Designing a Nanobody Against a Pseudomonas Glyoxalase Family Protein

A surface that mixes oily side chains, charged groups and exposed backbone poses a chemical problem: a binder must cover the nonpolar parts while finding partners for the polar groups it takes away from water. Such a surface runs across a helix, a strand and nearby loops of our target, a glyoxalase/bleomycin resistance/extradiol dioxygenase family protein from Pseudomonas. All structures and outcomes here come from computation, not from experiment.

Target sequence: MELATAIPVFKISSERLAREHYVDCLGFTIDWIYQQRNHPVYLQIRKDKLVLHLTEHEGDAEPGAVVMVHVSGIDQFYLELRTRLPAGKLVIVSHTEASTTLQIADPFGNQLRLTENKLS

Starting nanobody: EVQLVESGGGLVQPGGSLRLSCAASGFTFRDALLHWVRQAPGKGLEWIGRIYATGTTSYAPSLKSLVTISRDNSKNTLYLQMNSLRAEDTATYYCVRFPPYPRADDNDHWGQGTTVTVSS

Computed backbone of the complex, before any changes:
């Protein structure tokens, strides 16, 4: 058996707010949406190599998940986002000579923690 | 009141060199992490690089061989040396102090910018 890439699952409570945050602000694209009539939505989103699932289904995930992601070009990304996100939703967690970490909160309490290591 | 004032912009020939200055006041300069950012006409913001209190620098990969950031703590002044200038380097150049974690209510501090025009 060989394990492959993990896909984090985030709990959401509004497809509209999720699209505004992930697609319009952060530049994700939607790969597919699964929704039976009158049921909660489940979707896959992507930006570069990062794949996430977003679910409105109870029991799939709880709000407040945190995912650490290794990135490059974090300073440029901060510049692009600083005007698109509400105050407190984009925070520099650390900015040391060894690494830079940004925290991006979605409307549902989930967080992406983007880290770029400088010294390796 | 934090102030950042850029100077040294102007008209320069292709292949030329230019040194920009940023005079800082209103904060403890010797402890600050500072950045250079530029914006070409009709384009988005582009991160150039940063300098730590220690004097350690980091640069955008595409600019790494063309620019040098330095600081003079005795003059509270940040510098950007640019070499081998091309028409695509025409932009307004800003020095910036981004807020450190955990000051979520702290704001970015930007200079007014200095304009560099590369033209024959």
């Amino acid at each position: 058996m060989e394990l492959a890439t993990a896909i984090p699952v985030f709990k959401i409570s509004s497809e509209r707010l999720a699209r505004e945050h992930y697609v319009d602000c952060l530049g994700f694209t939607i790969d597919w949406i699964y929704q039976q009539r009158n049921h909660p939505v489940y979707l896959q989103i992507r930006k570069d190599k990062l794949v996430l699932h977003l679910t409105e289904h109870e029991g799939d995930a709880e709000p407040g998940a945190v995912v650490m992601v290794h990135v490059s070009g974090i300073d440029q990304f901060y510049l692009e986002l600083r005007t698109r996100l509400p105050a407190g939703k984009l925070v520099i967690v650390s900015h040391t000579e060894a690494s830079t970490t940004l925290q991006i909160a979605d409307p549902f309490g989930n967080q992406l923690r983007l880290t770029e290591n400088k010294l390796s | 009141e934090v102030q950042l004032v850029e100077s040294g912009g102007g008209l320069v020939q292709p292949g030329g060199s230019l040194r920009l200055s940023c005079a800082a006041s209103g904060f403890t300069f010797r402890d600050a992490l500072l950045h250079w950012v530029r914006q070409a006409p009709g384009k988005g913001l582009e991160w150039i690089g940063r300098i730590y209190a220690t004097g350690t620098t980091s640069y955008a990969p595409s600019l790494k061989s063309l620019v040098t950031i330095s600081r003079d703590n005795s003059k509270n002044t940040l510098y950007l040396q640019m070499n081998s200038l091309r028409a695509e380097d025409t932009a307004t150049y800003y020095c910036v102090r981004f807020p450190p974690y955990p000051r979520a209510d702290d704001n970015d501090h930007w200079g007014q910018g200095t304009t560099v025009t590369v033209s024959s």

Residues are numbered sequentially along each chain, not by an antibody scheme. Each mutant is made from, and compared with, the best design so far, called the parent.

Problem: Binder Phe98 lies in CDR3. Its contacts are unknown, because the starting design cannot be placed reliably on the target. Would you expect F98A to loosen this binder's hold?

Solution: Yes, the predicted hold loosens. Alanine removes the aromatic ring, but the mutant's placement is also uncertain, so no contact explains the loss.

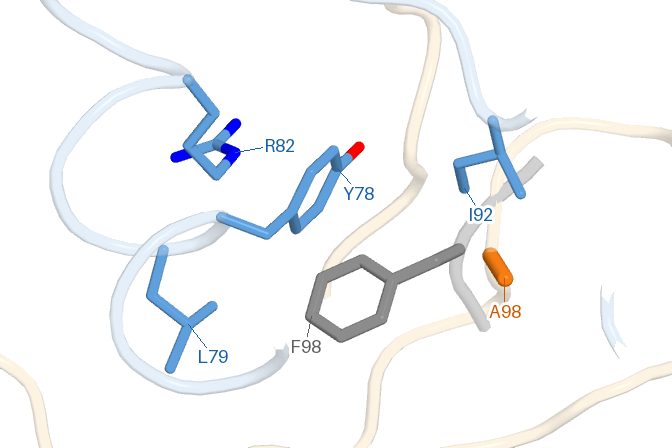
F98A, with the old side chain gray, the new one orange, and target Tyr78, Leu79, Arg82 and Ile92 blue. Here and below, any dashes link polar atoms that lie close in one sampled model; only those that persist from model to model count as bonds in the text.

Problem: F98L puts an aliphatic side chain in place of the same ring. What does it do to binding?

Solution: It weakens predicted binding, again without a dependable structure. Hydrophobic character alone may not be enough at this position.

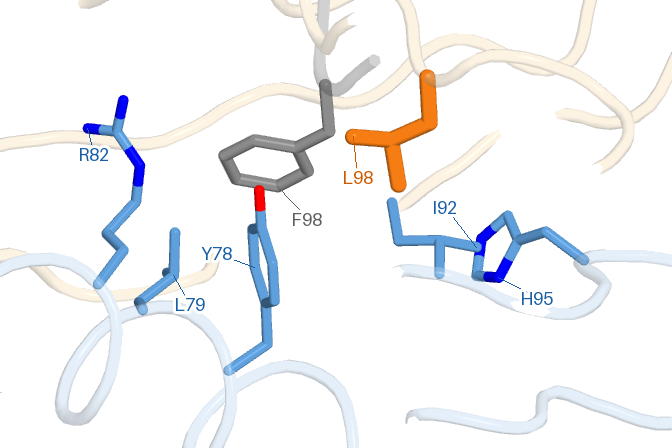
F98L near target Tyr78, Leu79 and His95.

Problem: Binder Asp108, also in CDR3, has no contacts we can yet assign. For the D108S mutant, indicate the direction of any change in binding.

Solution: Downward: modelled binding deteriorates. The negative charge may be useful, but the docking is too uncertain to identify a partner.

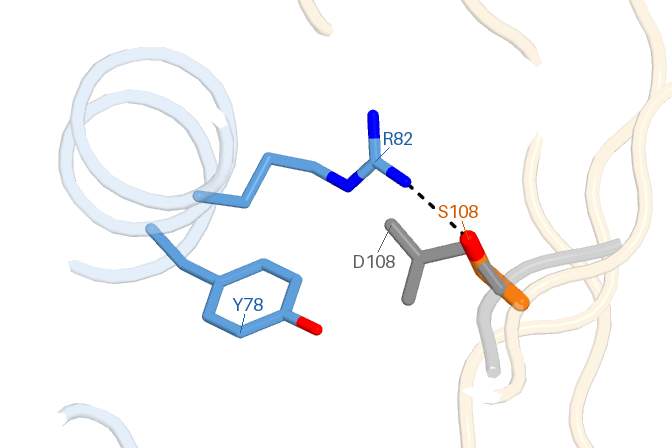
D108S near target Tyr78 and Arg82.

Problem: Binder Arg50 sits in CDR2, its partners likewise undefined. How would R50K change the interaction with the target?

Solution: It is predicted to strengthen it greatly, and this mutant becomes the parent. A well-defined complex appears, in which binder Lys50 rests against target Asp75, forms a salt bridge with it and hydrogen bonds to target His95. These bonds plausibly help, though they do not explain why arginine, also positive, fares worse in this setting.

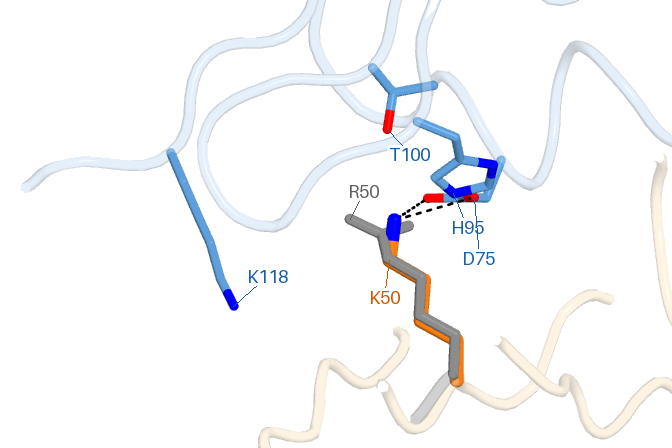
R50K among target Asp75, His95, Thr100 and Lys118.

Problem: Binder Tyr52 in CDR2 lies against target Thr96 and Glu97 and hydrogen bonds to the Thr96 backbone. Would you expect Y52E to loosen the hold?

Solution: Yes, it loosens in the model. The glutamate gains a salt bridge to target Lys118 but sits close to target Glu97, and repulsion probably outweighs the gain. Binder Trp47 and Asp108 also lose contacts with the target helix.

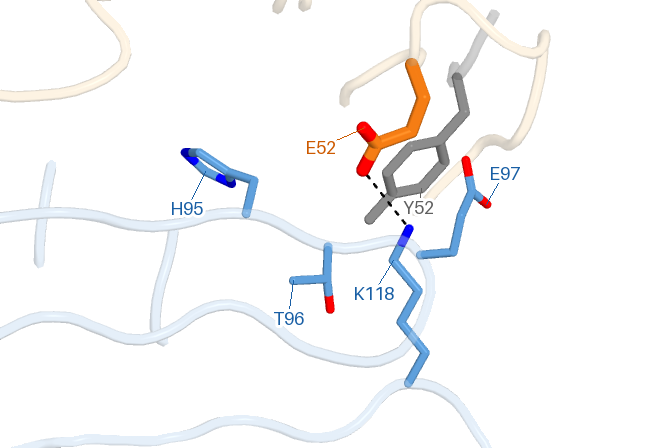
Y52E near target Thr96, Glu97 and Lys118.

Problem: Binder Lys50 engages target Asp75 and His95. What does K50Y do to binding?

Solution: It weakens predicted binding severely, and the nanobody no longer docks reliably. A bulky neutral ring presumably cannot stand in for a flexible, positive side chain.

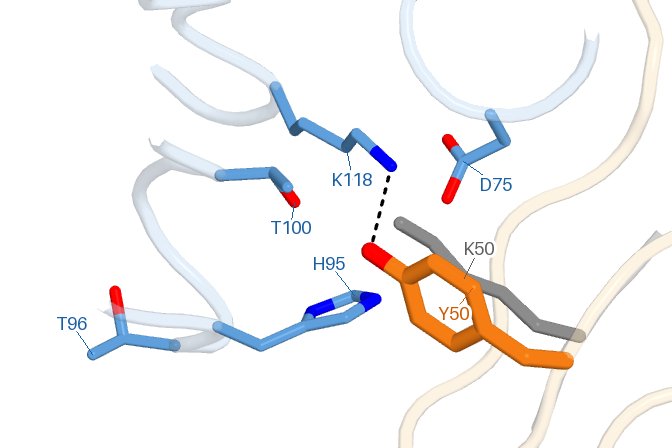
K50Y near target Asp75, His95 and Lys118.

Problem: Binder Thr54 in CDR2 touches target Glu97 and hydrogen bonds to it. For the T54I mutant, indicate the direction of any change in binding.

Solution: Downward: computed binding declines. Isoleucine still touches the glutamate but has no hydroxyl to offer it, which is the likely cost. The hydrogen bond from binder Asp108 to target Tyr78 also goes.

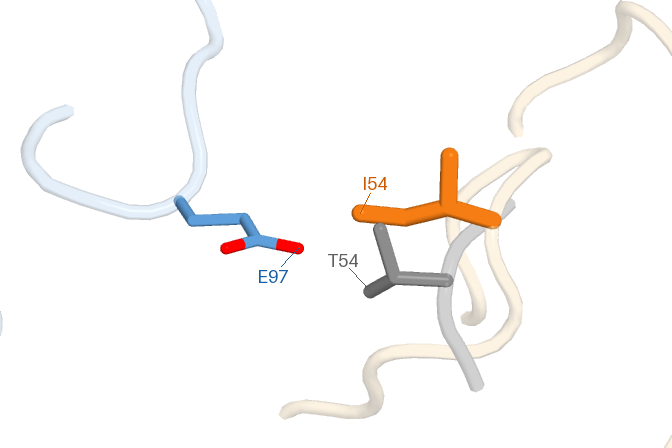
T54I beside target Glu97.

Problem: In the current parent, binder Phe98 nestles against target Tyr78 and Leu79. How would F98R change the interaction?

Solution: It is expected to weaken it drastically, leaving no trustworthy placement. Burying a charge against this nonpolar face of the helix is probably costly.

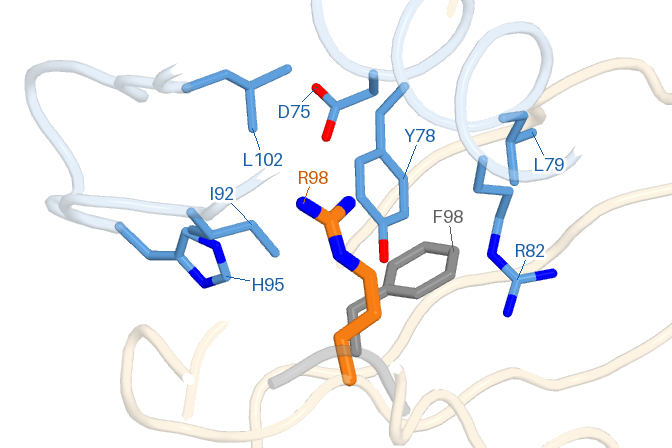
F98R near target Tyr78, Leu79 and Arg82.

Problem: Binder Pro102 in CDR3 only grazes target Val91 and Ile92. Would you expect P102S to loosen the hold?

Solution: No, the predicted hold tightens, and P102S is carried forward. Serine touches the same residues just as lightly, and binder Trp47 leaves target Leu79, so the contacts do not explain the gain. Removing proline frees a backbone NH and relaxes the loop, which might suit the neighbouring target strand.

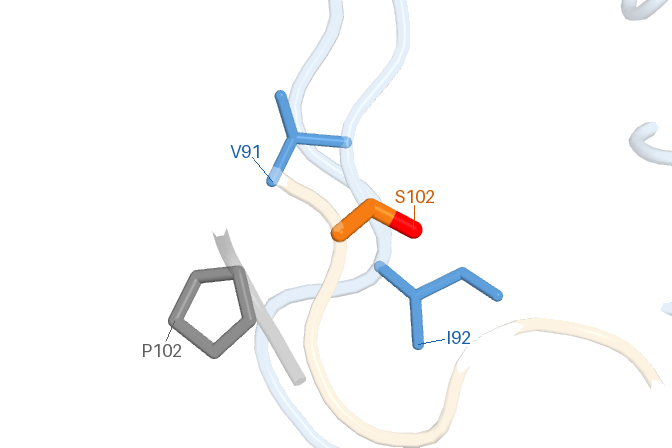
P102S near target Val91 and Ile92, with the old binder laid onto the new pose.

Problem: Binder Tyr52 now covers target His95, Thr96 and Glu97, still bonding to the Thr96 backbone. What does Y52V do to binding?

Solution: It weakens modelled binding. Valine touches only target Glu97, and although binder Trp47 regains target Leu79, binder Thr56 loses its contact and hydrogen bond with that glutamate. A branched, nonpolar group may disturb this polar cluster.

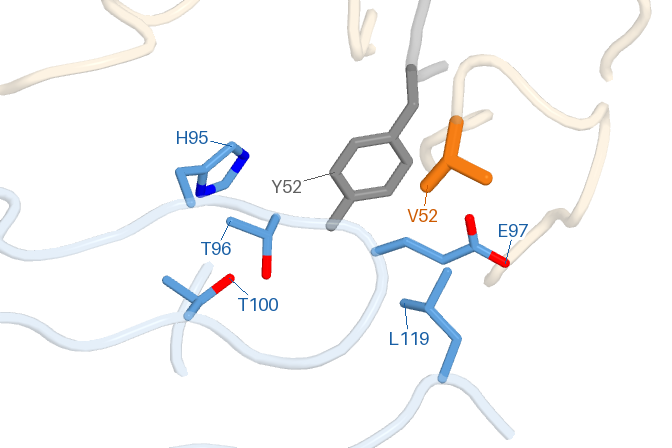
Y52V near target His95, Thr96 and Glu97.

Problem: Start again from binder Tyr52, spread over target His95 to Glu97. For the Y52S mutant, indicate the direction of any change in binding.

Solution: Upward: predicted binding improves, giving a new parent. Serine also touches only target Glu97, but binder His35 now hydrogen bonds to target His95, and binder Trp47 and Pro99 meet target Leu79 and Ile92, respectively. Binder Lys50 gives up a bond to target Thr100, and binder Thr54 its packing against the glutamate. A small polar residue may let the surfaces settle together better.

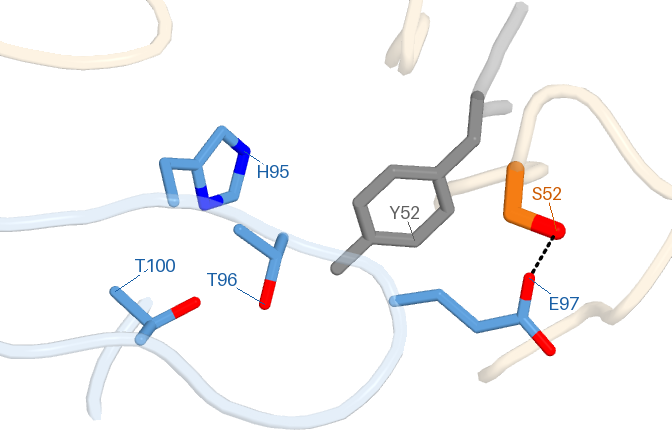
Y52S near target His95, Thr96, Glu97 and Thr100.

Problem: Binder Lys50 retains its salt bridge to target Asp75. How would K50R change the interaction?

Solution: It is predicted to strengthen it, so the original arginine returns to the parent. It hydrogen bonds to target Thr100 and the backbone of target Thr96 and Glu97, and lies against target Lys118 despite their like charges. Binder His35 also settles onto target His95. The intervening replacements, perhaps the smaller residue at binder position 52, may have made room for arginine's broad hydrogen-bonding group. A preference found in one parent can reverse in another.

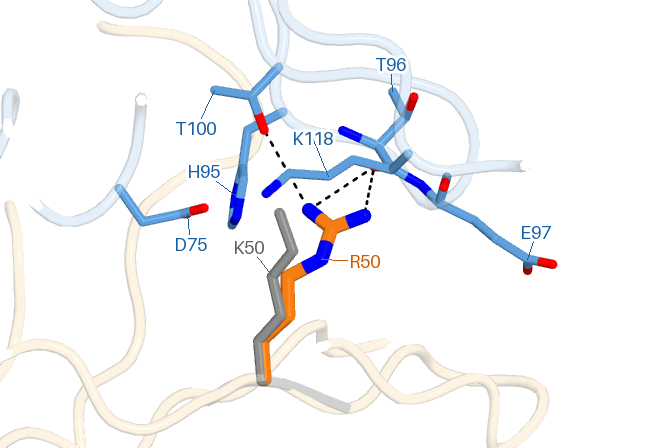
K50R among target Asp75, Thr96, Glu97, Thr100 and Lys118.

Problem: Binder Pro100 in CDR3 shares a backbone-to-backbone hydrogen bond with target His95. Would you expect P100D to loosen the hold?

Solution: No, the computed hold is about the same, and proline stays. Aspartate touches target Ser94 and bonds to the target His95 backbone. Binder Phe98 and Tyr101 gain nonpolar contacts while binder His35 and Pro99 lose contacts, so the changes seem to cancel.

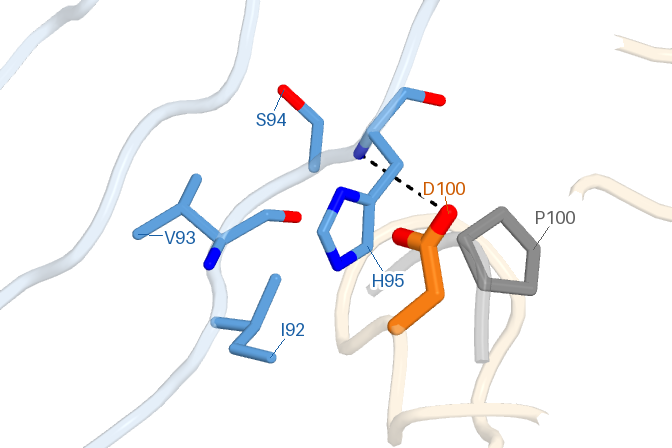
P100D along target Ile92, Val93, Ser94 and His95.

Problem: Binder His35 in CDR1 leans on target His95 and hydrogen bonds to it. What does H35L do to binding?

Solution: It weakens predicted binding. Leucine merely brushes target Asp75, and binder Leu33, Arg50 and Thr56 lose contacts around target Thr96 and Glu97. New contacts in CDR3 apparently cannot make up for these losses and the broken histidine pair.

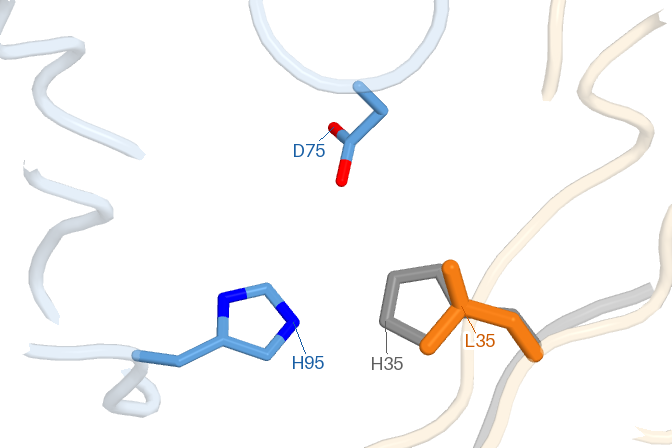
H35L near target Asp75 and His95.

Problem: Binder Ser52 now both touches and hydrogen bonds to target Glu97. For the S52L mutant, indicate the direction of any change in binding.

Solution: Steeply downward in the prediction. Leucine keeps the contact without the hydrogen bond, binder Arg50 loses its bonds to the target backbone, and binder His35 no longer rests on target His95. The added nonpolar bulk probably crowds this network.

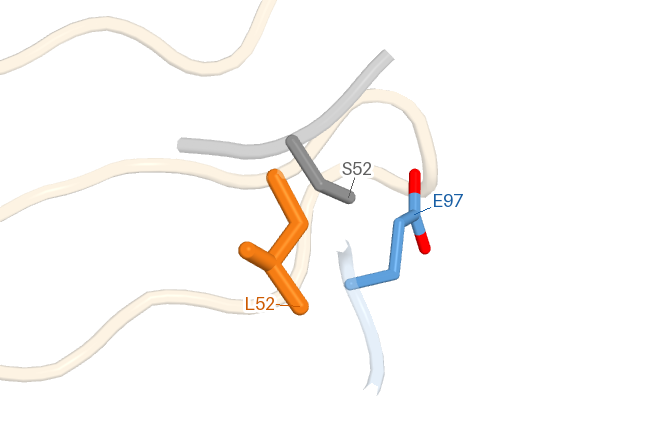
S52L beside target Glu97.

Problem: Binder Tyr101 in CDR3 makes only glancing contact with target Ile92 and Val93. How would Y101R change the interaction?

Solution: By the model, it likely wouldn't change it, and the parent stands. Arginine skims the same residues, suggesting that neither side chain contributes much.

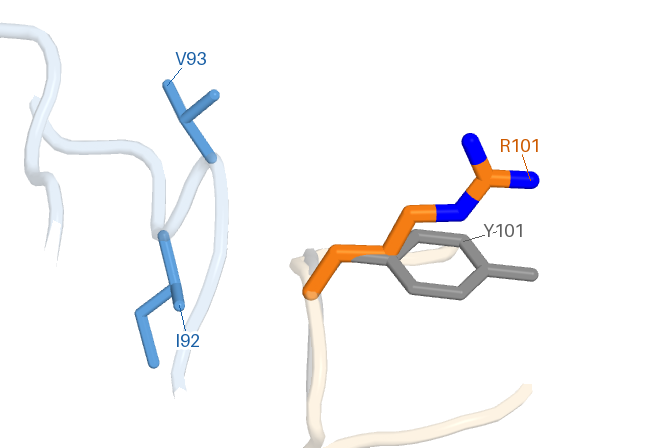
Y101R near target Ile92 and Val93.

Problem: Binder Ser58 in CDR2 scarcely reaches target Lys118. Would you expect S58N to loosen the hold?

Solution: No, the predicted hold tightens, and the replacement is kept. Asparagine lies against target Lys118 and hydrogen bonds to its backbone, probably because the longer side chain spans a gap that serine cannot.

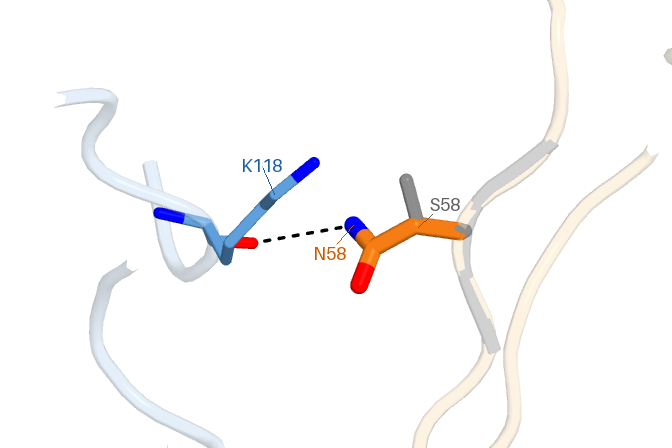
S58N beside target Lys118.

The best design overall is Y52S/S58N/P102S. It is predicted to bind far better than the starting nanobody, and its interface is modelled with confidence.

Final sequence: EVQLVESGGGLVQPGGSLRLSCAASGFTFRDALLHWVRQAPGKGLEWIGRISATGTTNYAPSLKSLVTISRDNSKNTLYLQMNSLRAEDTATYYCVRFPPYSRADDNDHWGQGTTVTVSS

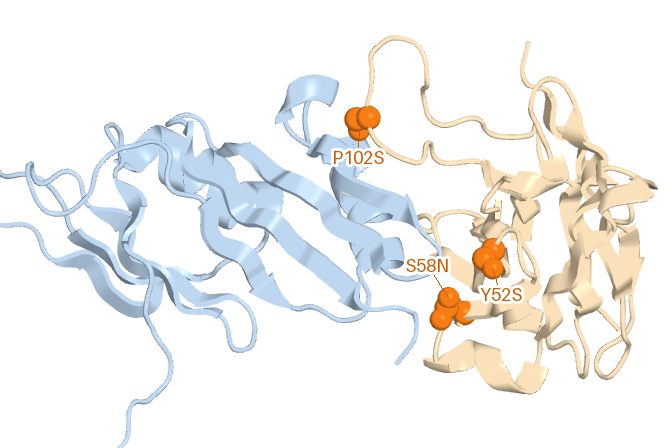
The final complex, with the target pale blue, the binder pale orange and the Y52S/S58N/P102S side chains as orange spheres.

What, then, does this target want? On its helix, the predictions favor nonpolar cover with a charge pair alongside. Binder Phe98 meets target Tyr78, framework Val37, Leu45 and Trp110 surround target Leu79, and binder Asp108 bonds to target Tyr78 and Arg82. Along the strand they favor backbone hydrogen bonds, joining binder Pro99 and Pro100 to target His95 and binder Ser102 to target Ile92, with binder His35 as a further polar partner for the target histidine. Binder positions 100 and 101 tolerate the charged replacements tried.

Around target Glu97 and Lys118, the predictions favor a polar CDR2: small hydroxyl side chains at binder positions 52, 54 and 56, asparagine at 58, and a positive residue at 50, preferably arginine once binder Ser52 and Ser102 are present. They disfavor aliphatic replacements at binder positions 35, 52 and 54, glutamate at 52, tyrosine at 50, and giving up the binder's Phe98 ring or Asp108 carboxylate.